# Editing a minibinder against a bacterial DUF4265 domain-containing protein

## The starting design

The starting design is a helical minibinder of 88 residues that rests its second helix against its target, a bacterial DUF4265 domain-containing protein. All structures and binding changes described here are computed predictions, and none has been measured.

Target sequence: MVKSESHDGGLVKVMFRLSPDEWHGSAAETLWATPVGPDSYRLENTPFYAFGVSFQDVVVATSENSVFVFSGVFKHGGHSTYRIIVDPNRKDDFEEFWEPLHEKRCTYEAGPGGLLAVDVPPEANIRDVYGCLQAGEDAGVWGFEEGHCGHLVE

Starting design: GLTPRQRTLLRLFEAIKEVFERNRRGGRFTSLRFLELRLKYFLEANEDPTDFFASIFASFDEDDRERILGFADEDDELDFLVFRLRRR

Structure prediction before any mutation:
């Protein structure tokens, strides 16, 4: 399949127009995605700002002025998205509280302003992951938010 | 250290905390500490926090939003911010 207006190693960029409550200093967030159908793209990043989508979700996007623009979720990939901001006065404590999340195979991407976008893979127990996030907050090491829970909750 | 404007912005955030829980967006979780740390990063970087506050107010009911903005409207350091936030 010949791709797209944006291309890097078979990947394309998908732009998410952010609603007012998803703000981060601009009206948009761009994620890398793998084309998987005519209008379908599998996300290859964890969002910093968009709500309701996660790494590996398949989304629908249409071309607008040489940019693919998100228009909805086709199929969730079973991942969840959290964000944390580490207190700058507690950076030395980060690894202690992050290690249990890493052991559950969570990963993160670092963004501006101390923001970390956390991916929770489908095989992780979401209640245990949430407990780890809460532990870091209770200890004052970070604050967190939920971007999207794609796991089945018991 | 804090400038008068920074102190006033922190007082605005304290007022927001008082109504935050009843204005939470849907089932999504964002902790007050997460938002407080975002504000502190903006202040440390000397960034304009207007859109940060706008994003919080987007989910507030109108009575709470106007009460918070009425508090801020009494402060000369916030006149422009209040004008911007009321326009959405």
């Amino acid at each position: 399949m010949v791709k797209s207006e944006s291309h890097d190693g078979g990947l394309v960029k998908v732009m998410f127009r952010l609603s007012p409550d998803e703000w981060h200093g601009s009206a948009a967030e761009t994620l890398w995605a793998t084309p998987v159908g005519p209008d379908s793209y599998r996300l290859e990043n964890t969002p910093f700002y968009a709500f309701g989508v996660s790494f590996q979700d398949v989304v629908v996007a249409t071309s607008e002025n040489s940019v693919f623009v998100f228009s909805g979720v086709f199929k969730h990939g079973g991942h969840s998205t959290y964000r944390i901001i580490v207190d700058p006065n507690r950076k030395d404590d980060f690894e202690e509280f992050w290690e249990p999340l890493h052991e559950k195979r969570c990963t993160y991407e670092a963004g501006p302003g101390g923001l970390l976008a956390v991916d929770v893979p489908p095989e992780a127990n979401i209640r245990d992951v949430y407990g780890c996030l809460q532990a870091g907050e209770d200890a004052g090491v970070w604050g967190f938010e939920e971007g999207h829970c794609g796991h089945l909750v018991e | 250290g804090l400038t008068p404007r920074q102190r006033t912005l922190l007082r605005l955030f304290e007022a927001i905390k008082e109504v935050f829980e009843r204005n939470r967006r849907g089932g999504r979780f964002t902790s007050l500490r997460f938002l407080e740390l975002r504000l502190k990063y903006f202040l440390e970087a000397n960034e304009d926090p207007t859109d940060f506050f706008a994003s919080i107010f987007a989910s507030f009911d109108e009575d709470d939003r106007e009460r918070i903005l009425g508090f801020a409207d009494e402060d000369d350091e916030l006149d422009f911010l209040v004008f911007r936030l009321r326009r959405r």

On binder helix 2, F34 lies across the target strands that carry R83 to I85, L115 and G143 to E145. Binder L37 and Y41 continue this hydrophobic face along target I85, while binder R33 forms a salt bridge with target D87. The loop before the helix runs beside a target strand, with binder F29 and S31 making backbone hydrogen bonds to target E146 and F144. Helix 3 lies near the target loop spanning P20 to G25.

Each candidate is made from, and compared with, the best design so far, called the template.

## Candidate 1: A58G

A58G, in helix 3, is predicted to make the design bind far more weakly. The alanine methyl group rests against target P20 and D21. With glycine, the binder cannot be placed reliably on the target, so there are no new contacts to read. Losing the methyl group or loosening the helix might contribute in this sequence, but the cause is uncertain. The starting design remains the template.

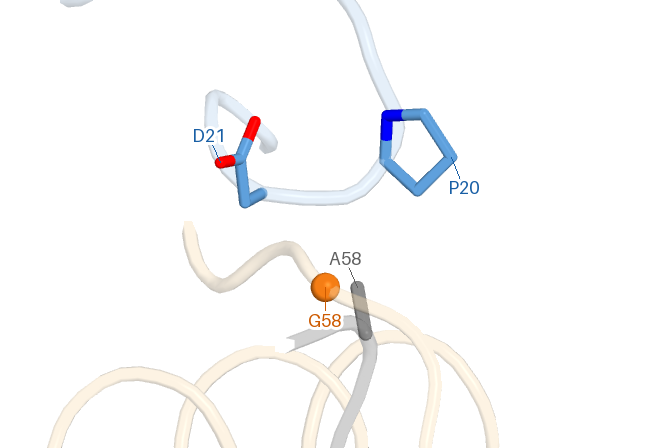
A58G laid onto the earlier design's pose near target P20 and D21, with the old side chain in gray, the new residue in orange and target residues in blue. Only one of the repeated predictions is pictured each time, with dashes for its possible hydrogen bonds; the text goes by what most predictions agree on, which may be fewer bonds.

## Candidate 2: F52I

F52I, also in helix 3, is predicted to be strongly deleterious. F52 has no consistent target contact, and isoleucine only grazes target H24 and G25. Elsewhere, binder L35 gains contact with target W23, and binder A58 loses target D21. These small shifts hardly explain so large a drop; a beta-branched side chain may disturb how the helix sits within the binder. The edit is dropped.

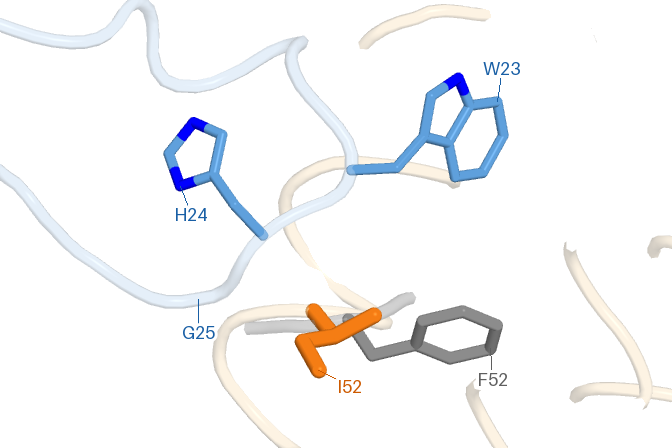
F52I beside target W23, H24 and G25.

## Candidate 3: L9A and F42L

L9A in helix 1 and F42L in helix 2 are together expected to help binding. Both shrink a hydrophobic side chain, and neither position holds a steady target contact before or after. The visible gain is elsewhere, a salt bridge between binder R25 and target D21. Repacking within the binder may present its loop more favorably, though the effect cannot be assigned to either edit alone. Both are carried forward in the new template.

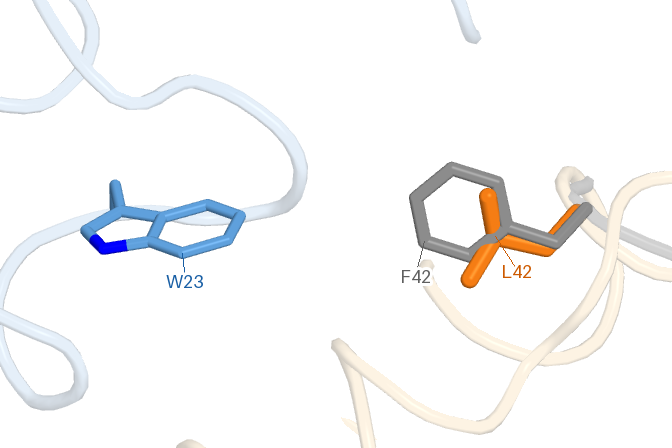
F42L with target W23.

## Candidate 4: F34I and D51G

With F34I in helix 2 and D51G in helix 3, the design is predicted to bind more weakly. Isoleucine keeps most of the strand contacts of F34 and picks up target W23, but it no longer reaches target L115. Glycine removes the faint contact between binder D51 and target W23. The smaller isoleucine may cover the strands less well than a flat ring, and glycine may destabilize helix 3, but the two effects are not separated here. Neither edit is kept.

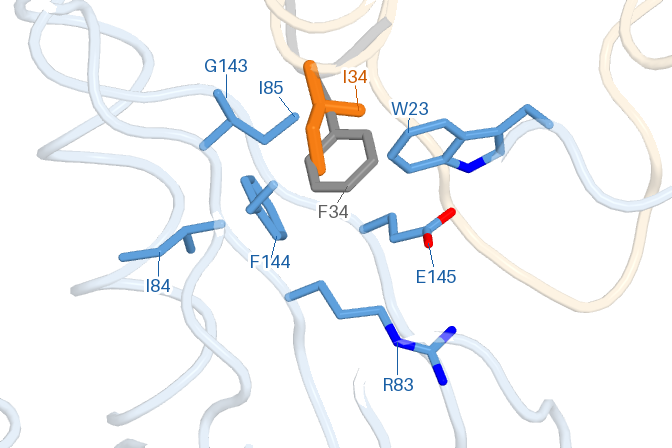
F34I among target W23, R83 to I85 and G143 to E145.

## Candidate 5: S55G

S55G, in helix 3, is predicted to make the design bind more tightly. Serine lightly brushes target P20, D21 and W23, and glycine does the same while also grazing target E22. Binder F52 now packs against target W23, and binder R25 moves its salt bridge from target D21 to E22. Removing the side chain plausibly lets the target loop settle closer, outweighing the usual cost of glycine in a helix. S55G joins L9A and F42L in the template.

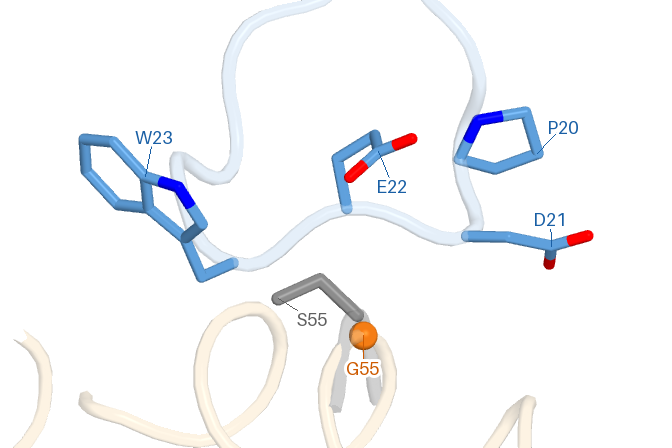
S55G facing target P20, D21, E22 and W23.

## Candidate 6: A15K

A15K, in helix 1, is predicted to be neutral. Neither alanine nor lysine makes a lasting contact with the target, so the added charge finds no partner there. Binder R33 stops packing against target E137, at no evident cost. The template is unchanged.

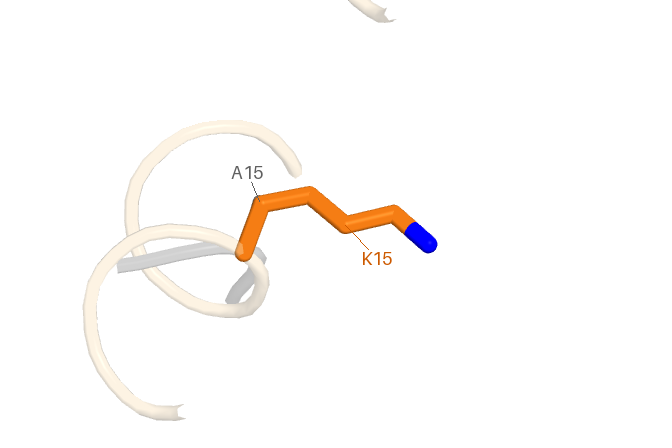
A15K, with no target residue close enough to be drawn.

## Candidate 7: R25K and F29K

R25K and F29K, both in the loop before helix 2, are together expected to hurt binding. R25 forms a hydrogen bond to the backbone of target D21 and a salt bridge with target E22, and lysine keeps neither. At position 29, lysine retains the backbone hydrogen bond to target E146 and adds packing and a salt bridge there, but gives up the ring's contact with target F144. Binder R28 also loses target E22 and F51. Either edit could account for the decline, and both are discarded.

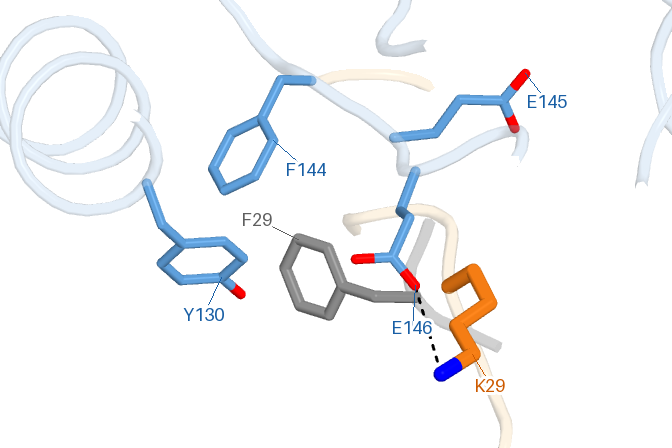
F29K near target Y130, F144, E145 and E146.

## Candidate 8: F29K and D76P

F29K paired with D76P, in a later loop, is predicted to be deleterious. Position 76 has no steady target contact with either residue. K29 keeps its backbone bond and leans on target E146, but the contact with target F144 is gone. Binder R25 lets go of target D21 and E22, and binder R28 loses target F51. The shared F29K is the likelier cause, although the proline could affect the fold. The template stands.

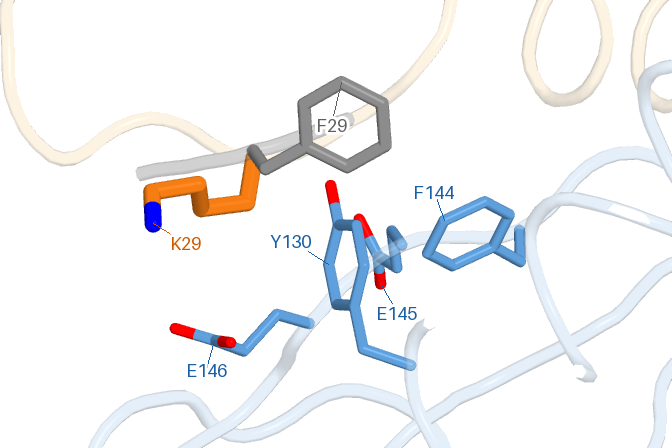
F29K alongside target Y130 and F144 to E146.

## Candidate 9: R38A

R38A, in helix 2, is predicted to make the design bind much more weakly. In the template, R38 lies against target W23 and donates a hydrogen bond to the backbone of target H24. Alanine still touches the tryptophan but cannot make that bond, and binder R25 and R28 both lose their salt bridges with target E22. The long arginine probably helps hold this target loop against the binder. R38 is retained.

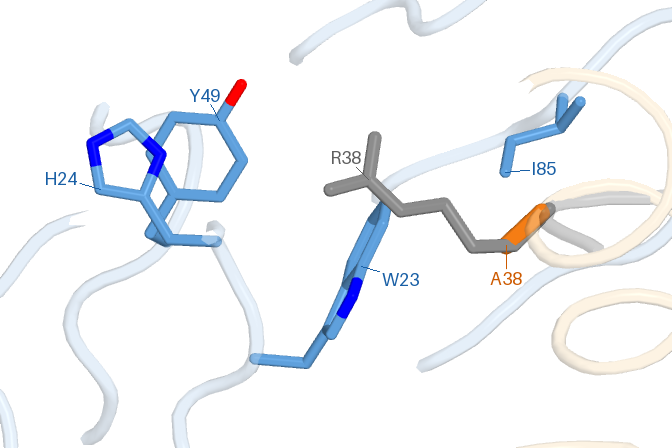
R38A with target W23, H24, Y49 and I85.

## Candidate 10: F29K

F29K on its own is expected to hurt binding. Lysine preserves the backbone bond to target E146 and adds packing and a salt bridge with it, while the aromatic contact with target F144 disappears. Binder R25 and R28 lose their links to target E22, and R25 its bond to target D21. This edit is therefore sufficient for a predicted loss. A probably exposed charge pair seems a poor substitute for ring packing, which may also steady the binder loop. The template keeps F29.

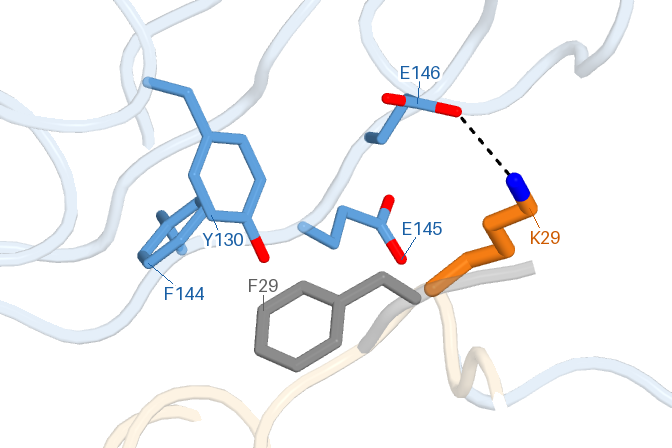
F29K next to target F144, E145, E146 and Y130.

## Candidate 11: F52L

F52L, in helix 3, is predicted to leave binding about the same. Leucine packs against target W23 as phenylalanine does, and binder D51 gains contact with target G25. An aromatic ring appears unnecessary here. The contrast with F52I could reflect leucine's better fit to a helix, but the two edits are made on different templates. F52L is not carried forward.

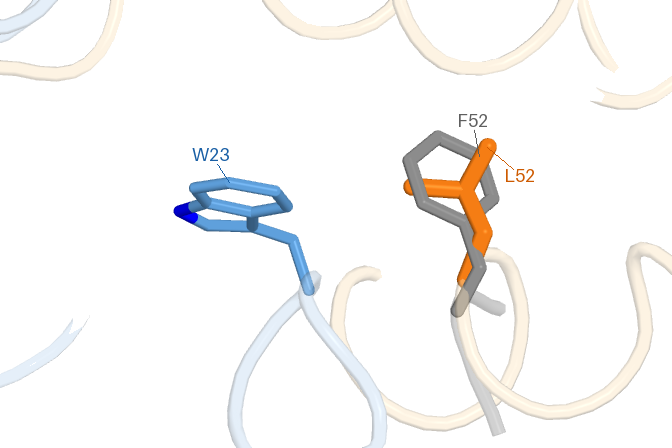
F52L beside target W23.

## Candidate 12: A58G

A58G, now made on the template carrying L9A, F42L and S55G, is predicted to be neutral. Alanine touches target D21, whereas glycine has no steady target contact. The large predicted penalty on the starting design does not recur, perhaps because the newer contacts with target E22 and W23 make this one dispensable. The effect of an edit can depend on the surrounding sequence. The template keeps A58.

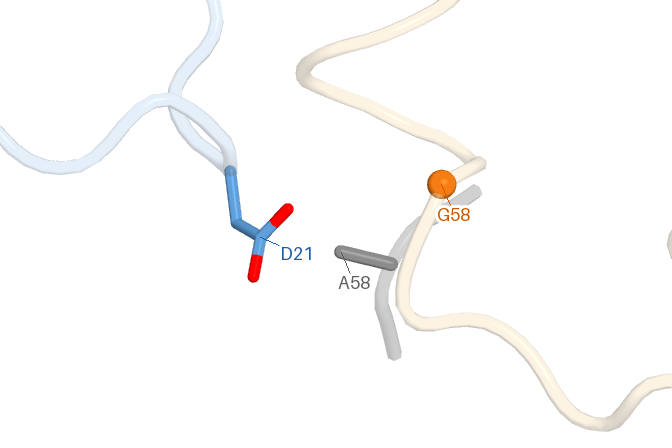
A58G near target D21.

## Candidate 13: D51T

D51T, in helix 3, is expected neither to help nor to hurt. Aspartate only skims target E22 and G25, while threonine packs against target G25. Removing the charge and firming up this peripheral contact seem to make little net difference. The edit is not adopted.

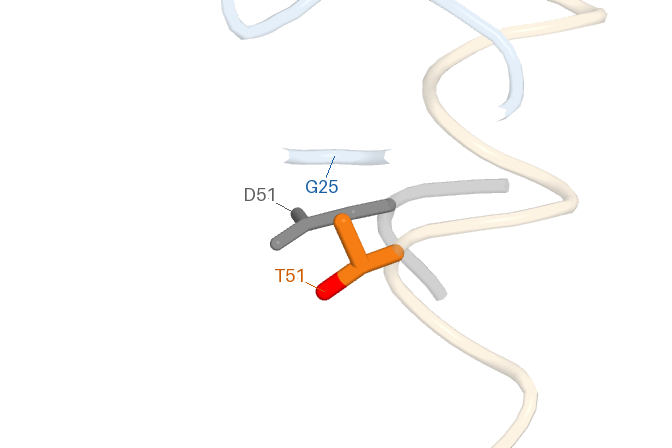
D51T next to target G25.

## Candidate 14: F29K and D73E

With F29K in the loop and D73E in helix 4, the design is predicted to bind more weakly. D73E conserves the charge at a position without steady target contact. K29 again trades packing on target F144 for packing on target E146, and binder R25 loses its hydrogen bond to target D21. The result resembles F29K alone, with no sign that D73E compensates. Both edits are dropped.

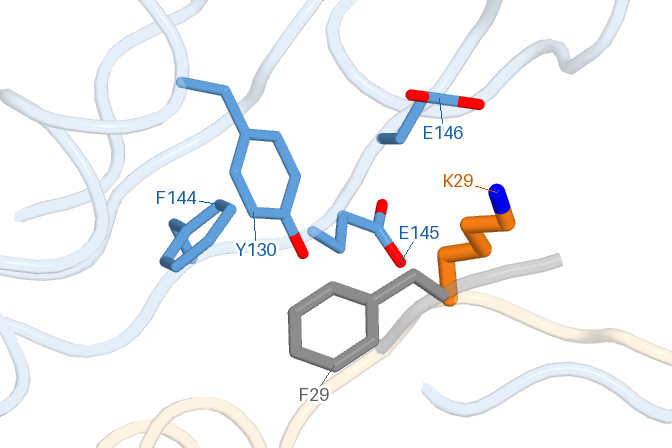
F29K with target Y130 and the stretch from F144 to E146.

## Candidate 15: K40R

K40R, in helix 2, is predicted to be neutral. Although this helix carries much of the interface, neither side chain at position 40 engages the target consistently, and the charge is unchanged. Binder R33 gains packing against target W142 and loses it against target E137, apparently an even exchange. The template stays as it is.

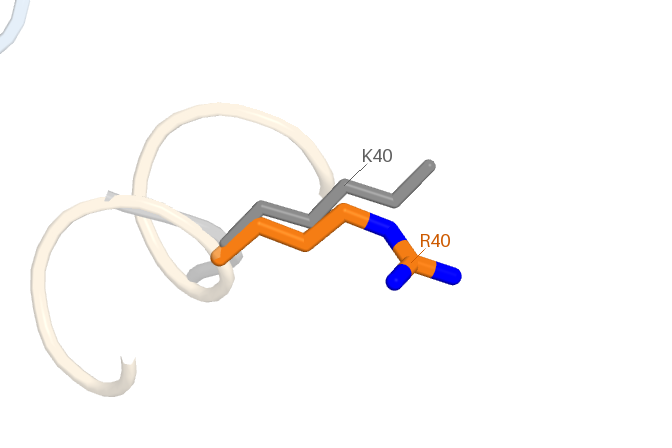
K40R, with no target residue near enough to appear.

## Candidate 16: R38P

R38P, in helix 2, is expected to hurt binding severely. Proline touches target W23 and I85 but, like alanine, cannot supply arginine's hydrogen bond to the backbone of target H24. It also lacks a backbone amide hydrogen and may distort the helix. New contacts from binder Y41 to target K91 and from binder E44 to target P88 do not make up the difference. The template keeps R38.

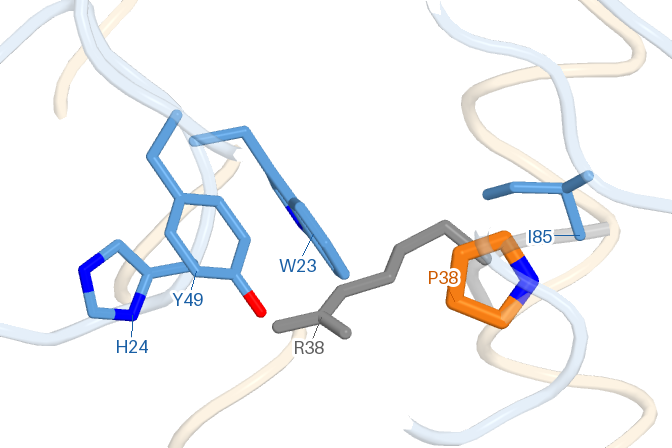
R38P among target W23, H24, Y49 and I85.

## Candidate 17: R33E and A58S

R33E in helix 2 and A58S in helix 3 are together predicted to be strongly deleterious. R33 pairs with target D87, hydrogen bonds to the backbone of target G140 and lies against target E137 and G143. Glutamate keeps only the contact with E137, which puts two negative charges close together. Serine at 58 merely brushes target P20 and D21, where alanine packs against D21.

Binder R25 and R28 also lose target E22, and R25 its bond to target D21, although R28 gains a salt bridge there. The charge reversal is the likelier cause, given that this template tolerates A58G, but it is not tested alone. Neither edit is kept.

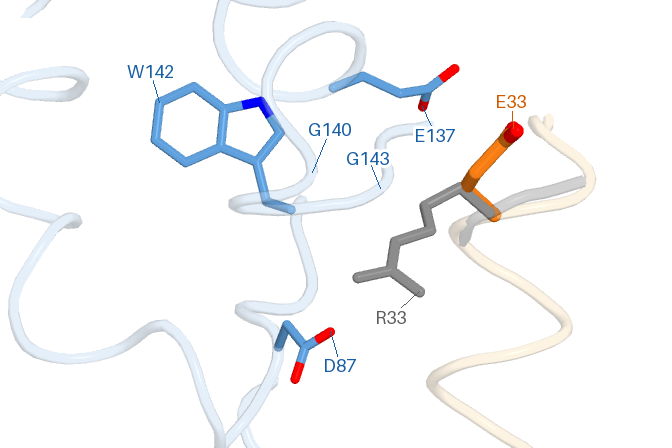
R33E with target D87, E137, G140, W142 and G143.

## Candidate 18: F29K and N46G

F29K combined with N46G, in the loop after helix 2, is predicted to make the design bind more weakly. Position 46 makes no steady target contact in either form. K29 retains only the backbone hydrogen bond to target E146. No losses appear elsewhere this time, which points to the missing contact with target F144 as the common cost of F29K. The template is unchanged.

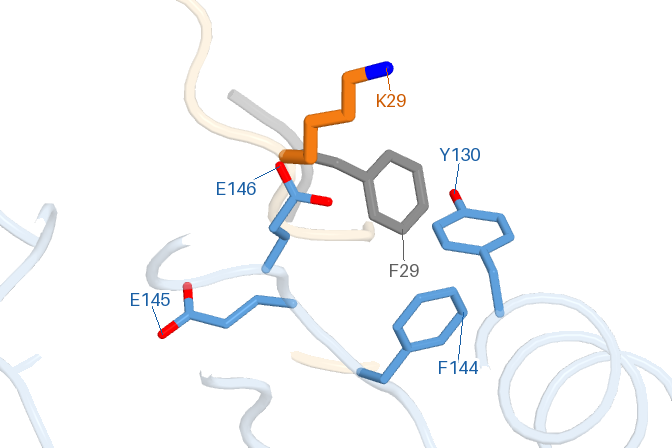
F29K beside target Y130, F144, E145 and E146.

## The resulting design: L9A, F42L and S55G

The best design overall is candidate 5, which carries L9A, F42L and S55G. It is predicted to bind far more tightly than the starting design, and its interface is modelled with confidence.

Final design: GLTPRQRTALRLFEAIKEVFERNRRGGRFTSLRFLELRLKYLLEANEDPTDFFAGIFASFDEDDRERILGFADEDDELDFLVFRLRRR

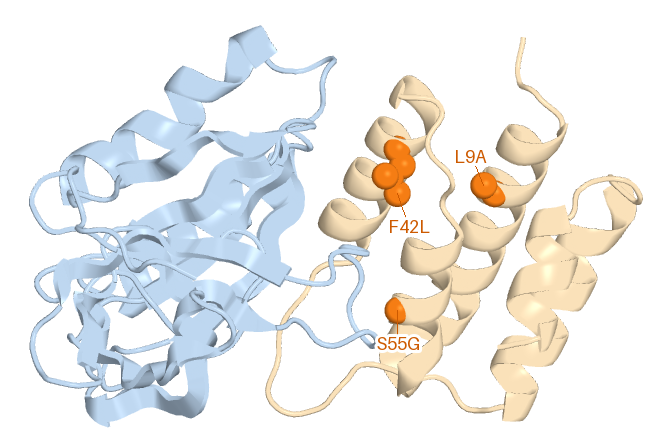
The whole final complex, with the target in pale blue, the binder in pale orange and the side chains that differ from the start as orange spheres.

## What this target wants from a binder

The predictions favor a helix that lays large hydrophobic side chains over the target strands around I85: binder F34, L37 and Y41. The case for L37 and Y41 rests on contacts alone, and the case for a ring at 34 on a paired edit. Binder R33 suits the acidic surroundings of target D87 and E137, where a negative charge appears unfavorable. In the adjoining binder loop, F29, T30 and S31 hydrogen bond along target F144 to E146, and position 29 does better with a ring against target F144 than with lysine.

The target loop from D21 to H24 is the other anchor. The favored design meets its acidic residues with R25 and R28 and packs L35 and F52 against target W23, with leucine serving about equally at 52. Position 38 appears to need a long hydrogen bond donor such as arginine to reach the backbone of target H24; alanine and proline both carry large predicted penalties.

Around these anchors, the predictions favor glycine over serine at binder position 55 and the smaller pair A9 and L42. They disfavor isoleucine at 52 and glycine at 58 in the starting sequence, and show no benefit from A15K, K40R or D51T. The predicted gains come from trimming side chains outside the main contacts while leaving the interface rings and arginines in place.